The starting design is a nanobody, modelled against a dihydroneopterin aldolase family protein from Ferroplasma sp.

Target sequence: MLDPARKYFHCTDRERAIFEAGIKLGGIFHQYIGVPVNEGNIKEISRAIEKSVSVQPFVKHVSVEINLGGQSTSFQYTSLSGEMMDVRLTVEYNGQVVRAGMHYVQDLNYPLMYLEE

Starting nanobody: QVQLVESGGGLVQAGGSLRLSCTASGRIFGIHLMAWFRQAPGKEREFLATVSWIGGAAYYMDSVKGRFTISRDKGKNTVYLQMDSLKPEDTAVYYCTAVLGPGEHYFYWGQGTQVTVSS

Residues are numbered sequentially along each chain, not by an antibody scheme. The nanobody uses both its framework and its CDR loops. Its L33 (CDR1) rests on target G34, T50 (CDR2) on target P36, and V99 (CDR3) on target S79. From the framework, F37 meets target P36 and Y77, F47 covers target V35 and P36, and M61 leans on target E44 and I45.

Every structure here, and every gain, loss or tie, comes from computation rather than experiment. Each mutant is made from the incumbent, the best design so far, and compared with it. Changes are always in the binder.

What does Y59F do in CDR2, where the tyrosine only grazes target A48? The mutant is a better predicted binder and becomes the incumbent. F59 settles against target Y32, V35, I45 and A48. Elsewhere, binder E44 meets target F75, and binder R45 forms a backbone hydrogen bond with target Y77. The likely reason is that the ring, rid of a hydroxyl that is costly to bury, can enter a largely hydrophobic patch.

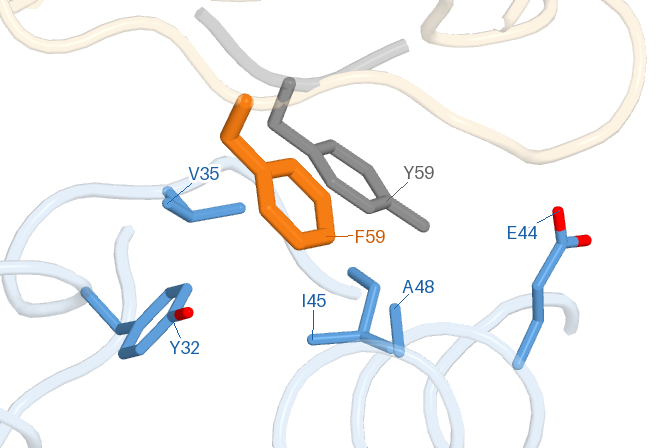
Y59F among target Y32, V35, E44, I45 and A48, with the old side chain gray, the new one orange and the target's residues blue. These views use one predicted model apiece and draw its polar contacts as dashes; only those that persist from model to model count as bonds in the text.

G103, in CDR3, hydrogen-bonds through its backbone to target S79. What happens with G103D? Predicted binding is about the same, and the glycine stays. D103 makes no lasting contact with the target, so either the glycine's bonds are dispensable or something else compensates.

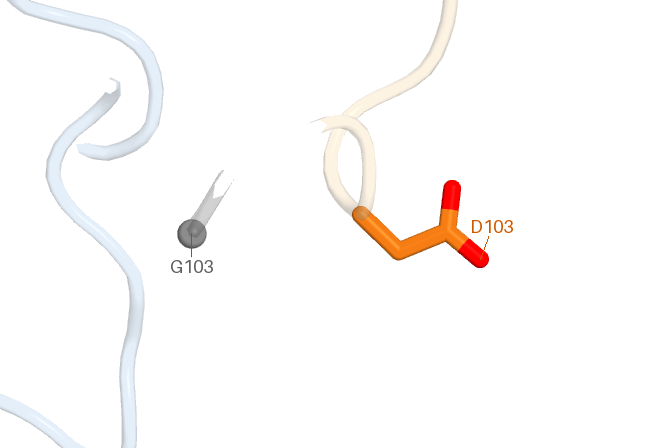
G103D, with the old binder laid onto the new pose and no target residue near enough to draw.

Next door, P102 lies against target I33 and S81. How does P102I fare? It is predicted to be tolerated, without displacing the incumbent. The isoleucine only brushes target H30 and I33, which suggests that the proline's rigid ring and closer fit are not essential.

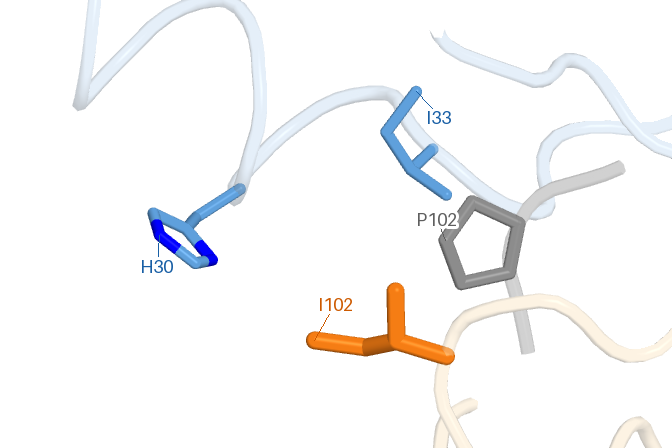
P102I near target H30 and I33, with the old binder laid onto the new pose.

Further along CDR3, F107 spans target P36, Y77, T78 and S79. What is the effect of F107V? This mutant is predicted to bind more weakly. V107 keeps just a glancing contact with target S79, and binder R45 loses its bond to target Y77. Valine is probably too short to cover this surface.

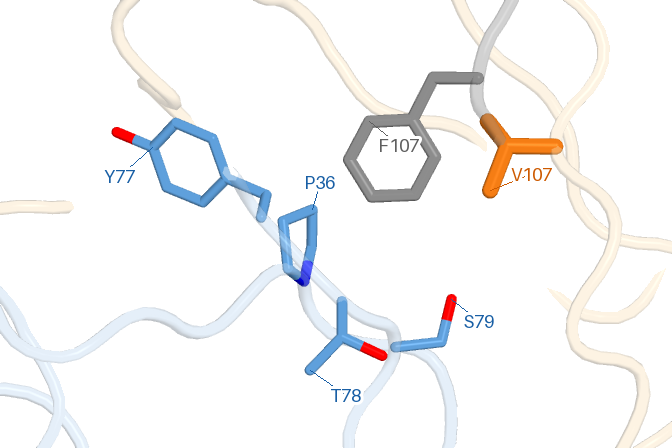
F107V beside target P36, Y77, T78 and S79.

What about G103S, at the glycine whose backbone bonds to target S79? The prediction hardly moves, and the incumbent stands. Like aspartate, serine fails to engage the target, and binder M61 also slips off target I45. A small polar residue seems acceptable here but brings no advantage.

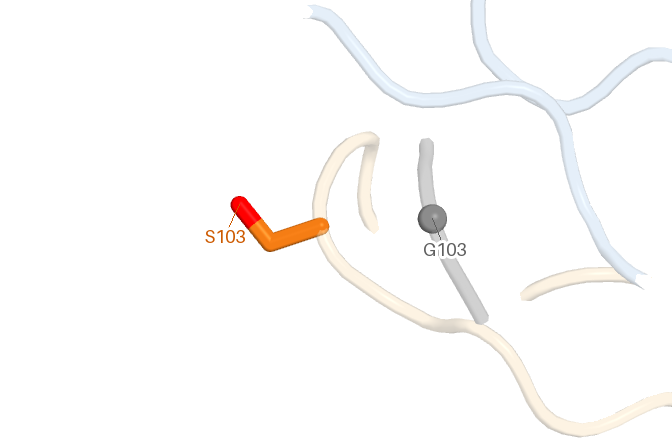
G103S, with the old binder overlaid on the new pose and no target residue within drawing range.

In CDR1, binder F29 has no persistent contact with the target, while L33 rests on target G34. What comes of F29S+L33T? The pair is predicted to be advantageous and joins F59 in the incumbent. S29 stays out of contact, but T33 both touches target G34 and hydrogen-bonds to its backbone. Binder H32 trades a hydrogen bond to target I33 for packing against it, and binder T50 lies on target V35 and P36. Glycine leaves its backbone accessible, which plausibly suits a short hydroxyl-bearing partner, though the gain cannot be assigned to either change alone.

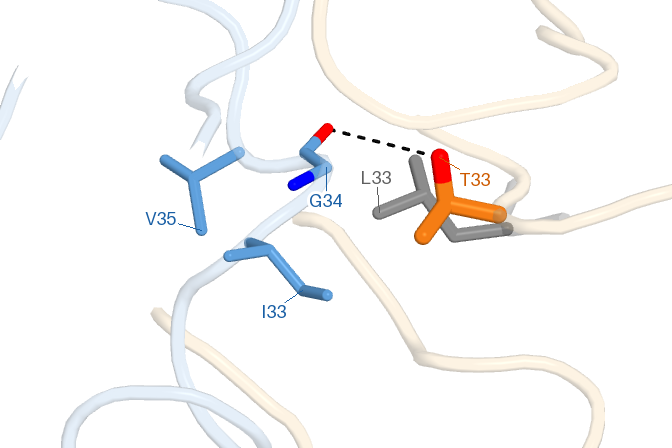
L33T next to target I33, G34 and V35.

How does F59Y+G103F compare, given that F59 contacts target Y32, V35, I45 and A48 and G103 bonds to target S79? It is a far poorer predicted binder. Y59 keeps target I45 and A48 but lets go of Y32 and V35, and F103 merely skims target F29. CDR3 rearranges: binder G101 and E104 lose backbone bonds to target S79 and T78, while binder H105 gains bonds to target S79 and E83. The returning hydroxyl probably costs something, as the Y59F result implies, and bulk at 103 may add to the damage.

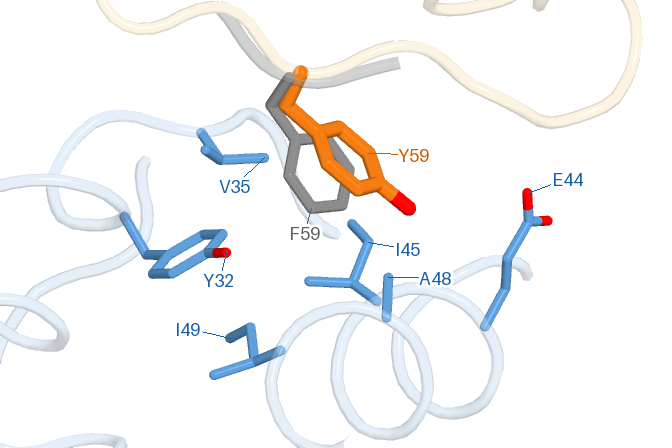
F59Y with target Y32, V35, E44, I45, A48 and I49.

Binder T33 bonds to target G34, and F107 covers target P36 and Y77 through S79. Where does T33V+F107Y lead? Predicted binding is essentially unchanged, and neither change is kept. V33 touches target G34 without a hydrogen bond, and Y107 only grazes target Q76. The framework contacts shift too, with binder F47 leaving target Y77 for I45, M61 reaching target A48, and D62 forming a salt bridge with target K51. These gains may offset the losses, so the tie does not show that either change is harmless alone.

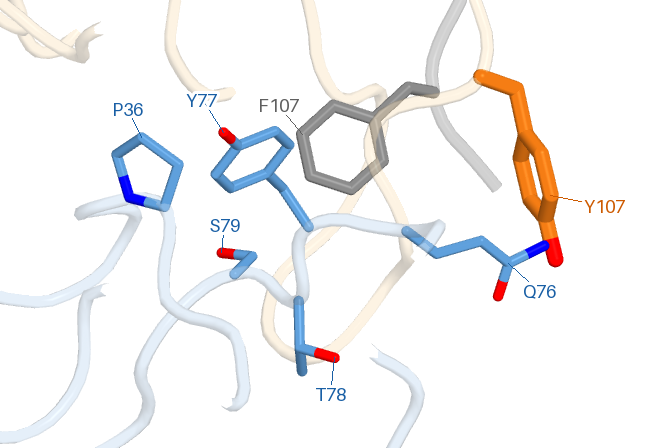
F107Y alongside target P36, Q76, Y77, T78 and S79.

What does F59W make of the patch that phenylalanine occupies, target Y32, V35, I45 and A48? The change is predicted to be damaging. Tryptophan keeps all those partners and adds target I49, yet binder T50 loses target V35, G101 its bond to target S79, and P102 its contact with target S81. The larger ring may be accommodated at the expense of the fit elsewhere.

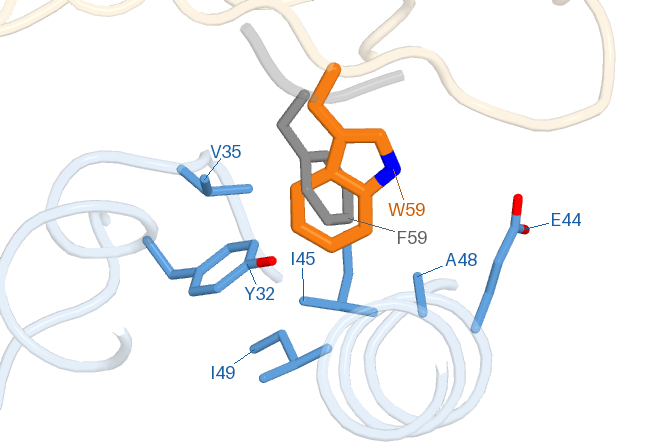
F59W amid target Y32, V35, E44, I45, A48 and I49.

And F107L, where the ring lies across target P36, Y77, T78 and S79? It is predicted to be tolerated, with no gain, so F107 remains. Leucine misses target Y77 but holds the rest, and binder H105 takes over bonding to target S79 from G101 and G103. A hydrophobic side chain with more reach than valine apparently suffices, even without an aromatic ring.

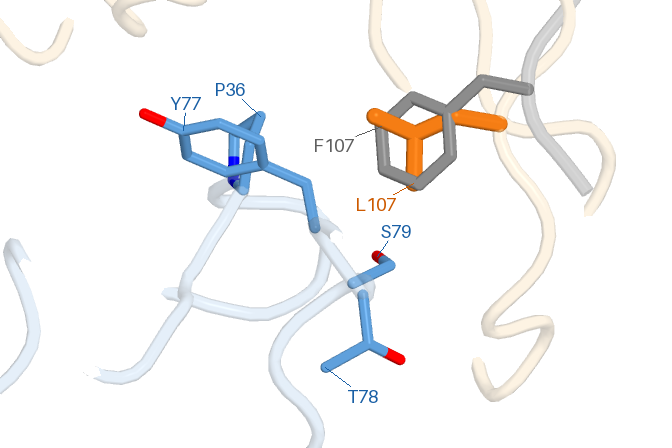
F107L against target P36, Y77, T78 and S79.

What follows from F59Q, which puts an amide in place of the ring touching target Y32, V35, I45 and A48? The mutant is a poorer predicted binder. Q59 retains only target Y32, and the bonds from binder T33 to target G34 and from binder E104 to target T78 disappear. A flexible polar side chain is probably a poor match for this greasy patch.

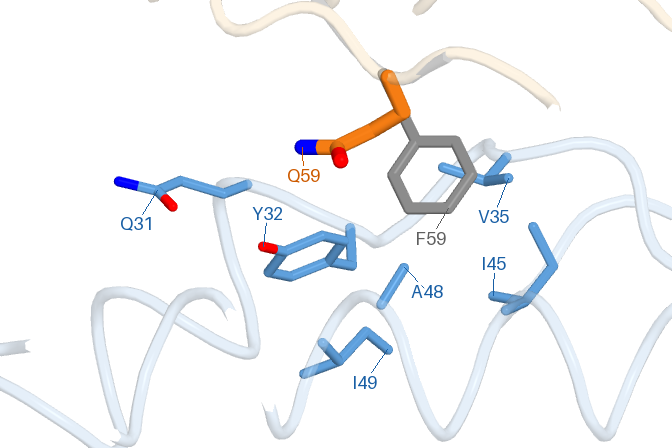
F59Q with target Q31, Y32, V35, I45, A48 and I49.

S52, in CDR2, makes no sustained contact with the target. What does S52K do? This mutant is predicted to bind more tightly, and K52 is carried forward with S29, T33 and F59. The lysine hydrogen-bonds to the backbone of target H30 and I33 while lying along target Q31 and I33. Length is the likely advantage: the hydrocarbon stem supplies packing and brings the amino group to carbonyls that serine cannot reach. No salt bridge is involved.

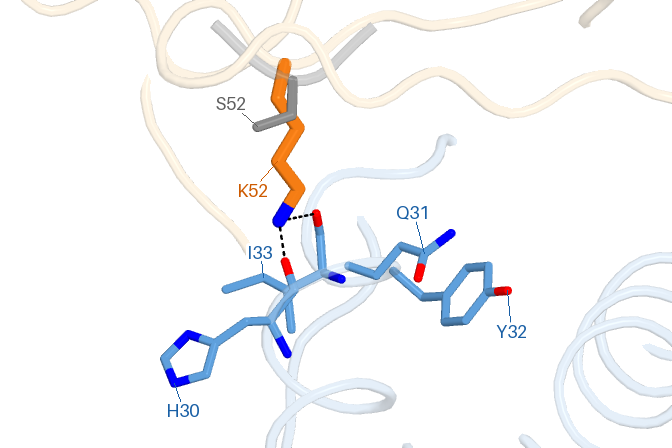
S52K beside target H30, Q31, Y32 and I33.

How does F107H behave, exchanging one ring for another over target P36, Y77, T78 and S79? Binding is predicted to weaken. H107 holds no stable contact, and binder T33 and F47 lose their hydrogen bonds to target G34 and Y77, although a few contacts form elsewhere. The smaller, more polar ring seems unable to do what leucine can. Tyrosine also left this surface, but its tie came with a second change and new framework contacts.

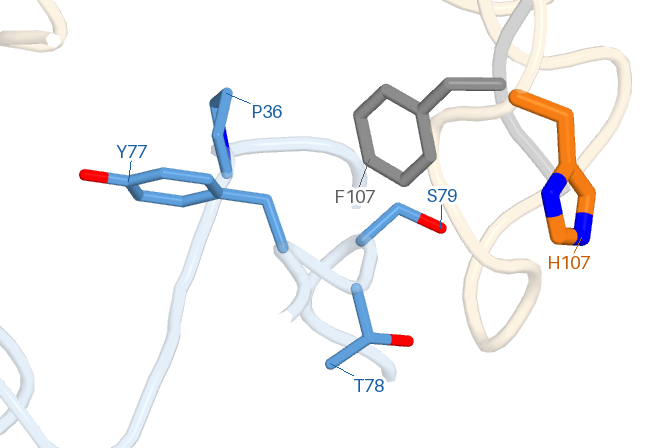
F107H near target P36, Y77, T78 and S79.

What is the result of T33M, at the threonine that touches target G34 and bonds to its backbone? It is predicted to be damaging. Methionine still touches the glycine but lacks the bond, and binder H32 and K52 both come away from target I33. Since valine also lacked the bond and was part of a tie, methionine's extra length may be much of the trouble, unsettling its neighbours.

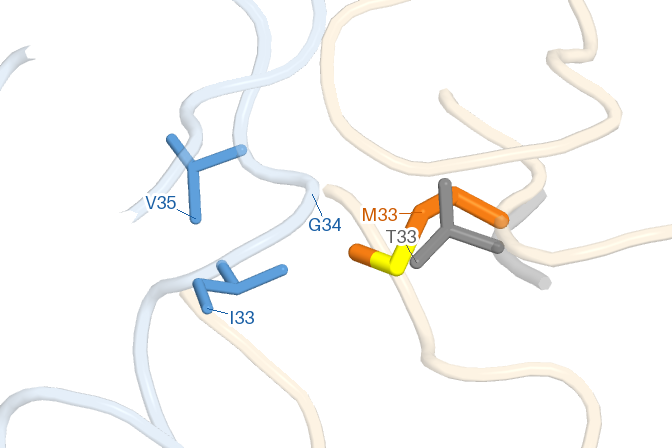
T33M by target I33, G34 and V35.

K52 bonds to the backbone of target H30 and I33 and lies along Q31 and I33, while F59 sits on target Y32, V35, I45 and A48. How does K52H+F59W turn out? The result is a poorer predicted binder. H52 keeps the contact with target Q31 and the bond to I33 but no longer reaches H30. W59 retains the phenylalanine's partners, while binder M61, G101 and P102 lose hold of target I45, S79 and I33, respectively. Tryptophan was already unfavorable alone, so histidine's share is uncertain.

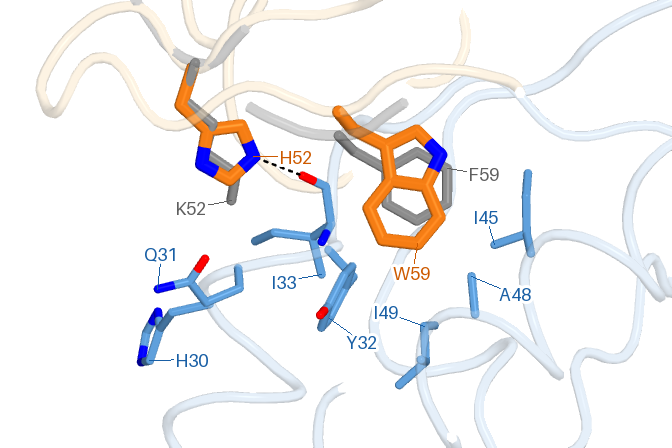
K52H+F59W with target H30, Q31, Y32, I33, I45, A48 and I49.

Binder H32 rests against target I33, and T50 against target V35 and P36. What does H32R+T50I bring? The mutant is predicted to bind far more weakly. R32 scarcely meets target I33, and I50 contacts target G34 and V35 instead of V35 and P36. Binder T33 loses target G34 altogether, and K52 stops lying against target I33. Isoleucine may crowd T33 out of its place, but the two changes cannot be separated.

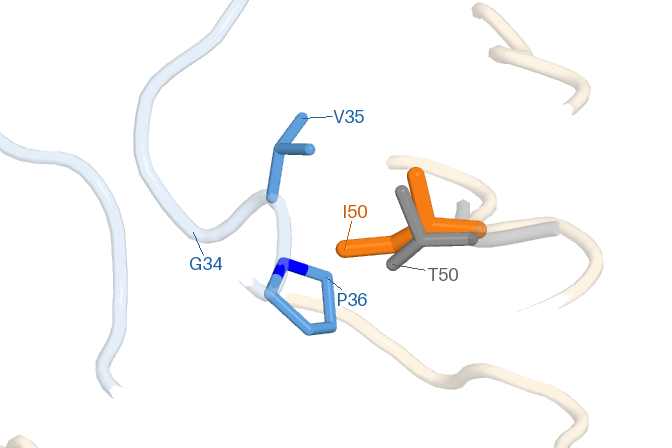
T50I over target G34, V35 and P36.

What happens under F59W+G103L, which alters both the ring on target Y32, V35, I45 and A48 and the glycine bonded to target S79? The combination is predicted to be severely damaging. W59 loses target Y32, and L103 finds no regular partner. Binder T33 and G101 lose their bonds to target G34 and S79, and new bonds from binder H105 do not make up the difference. The drop is larger than for F59W on an earlier incumbent, hinting that position 103 accepts bulky hydrophobic residues less readily than small polar ones.

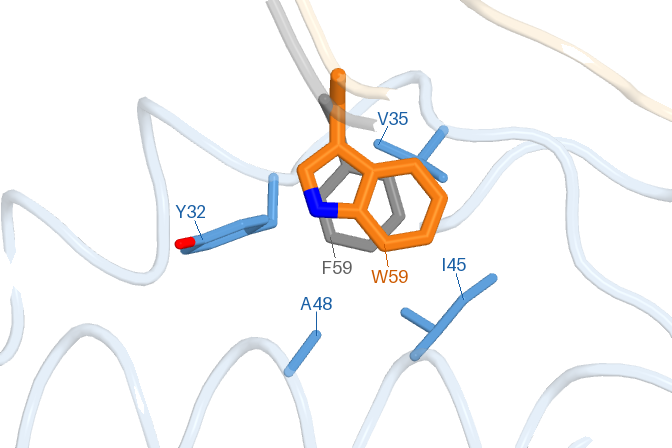
F59W facing target Y32, V35, I45 and A48.

With T33 bonded to target G34 and F59 nestled among target Y32, V35, I45 and A48, how does T33N+F59I perform? It is predicted to bind more weakly. N33 touches target G34 but, although polar, does not reproduce the hydrogen bond. I59 keeps target Y32 and V35 while losing the helix residues I45 and A48. Asparagine may have the wrong geometry and isoleucine too little span, and either could account for the decline.

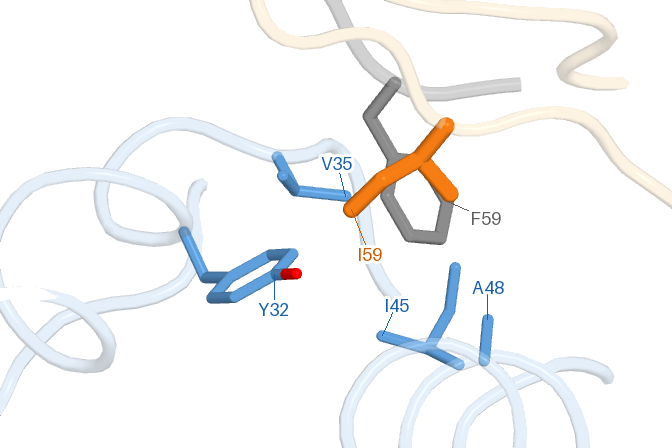
F59I with target Y32, V35, I45 and A48.

What does T50Q do, where threonine lies on target V35 and P36? This mutant is a poorer predicted binder. Q50 keeps target V35, gives up P36, and forms its own hydrogen bond to the backbone of target G34. As in the mutant carrying I50, binder T33 loses that glycine entirely and K52 no longer lies against target I33. A larger residue at 50 appears to compete with T33, so the new bond comes at the price of existing contacts.

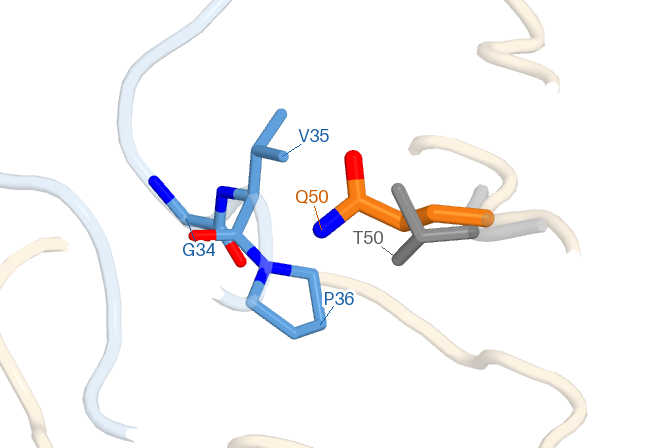
T50Q beside target G34, V35 and P36.

The best design overall is the incumbent carrying F29S+L33T+S52K+Y59F. It is a far better predicted binder than the start, and its interface is modelled with confidence.

Final nanobody: QVQLVESGGGLVQAGGSLRLSCTASGRISGIHTMAWFRQAPGKEREFLATVKWIGGAAFYMDSVKGRFTISRDKGKNTVYLQMDSLKPEDTAVYYCTAVLGPGEHYFYWGQGTQVTVSS

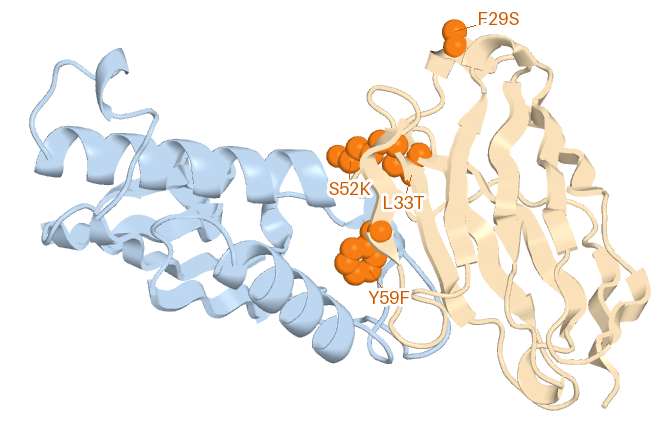
The whole final complex, with the target pale blue, the binder pale orange and the side chains that differ from the start as orange spheres.

What, then, does this target want from a binder? The predictions favor hydrophobic side chains of the right size on two surfaces. On the patch formed by target Y32, V35, I45 and A48, binder position 59 does best with phenylalanine. Tyrosine, glutamine and the larger tryptophan all fare worse, as does isoleucine in the pair where it appears. Over target P36 and Y77 through S79, position 107 is served by phenylalanine or leucine, but not by valine or histidine. Binder F37, F47 and M61 add framework packing around these surfaces, though they are never varied.

Along target H30 through P36, the predictions favor reaching the backbone without crowding. That means a long donor such as lysine at binder position 52, and compact residues at 33 and 50, where threonines bond to target G34 and cover target V35 and P36. Larger side chains at those two positions are best avoided.

The tip of CDR3 meets target T78 and S79 largely through backbone bonds and appears more forgiving, accepting isoleucine at 102 and serine or aspartate at 103. Bulky hydrophobic residues at 103 remain suspect, although they appear only alongside unfavorable changes at 59. Throughout, the predictions favor a new contact that leaves its neighbours in place over one that displaces them.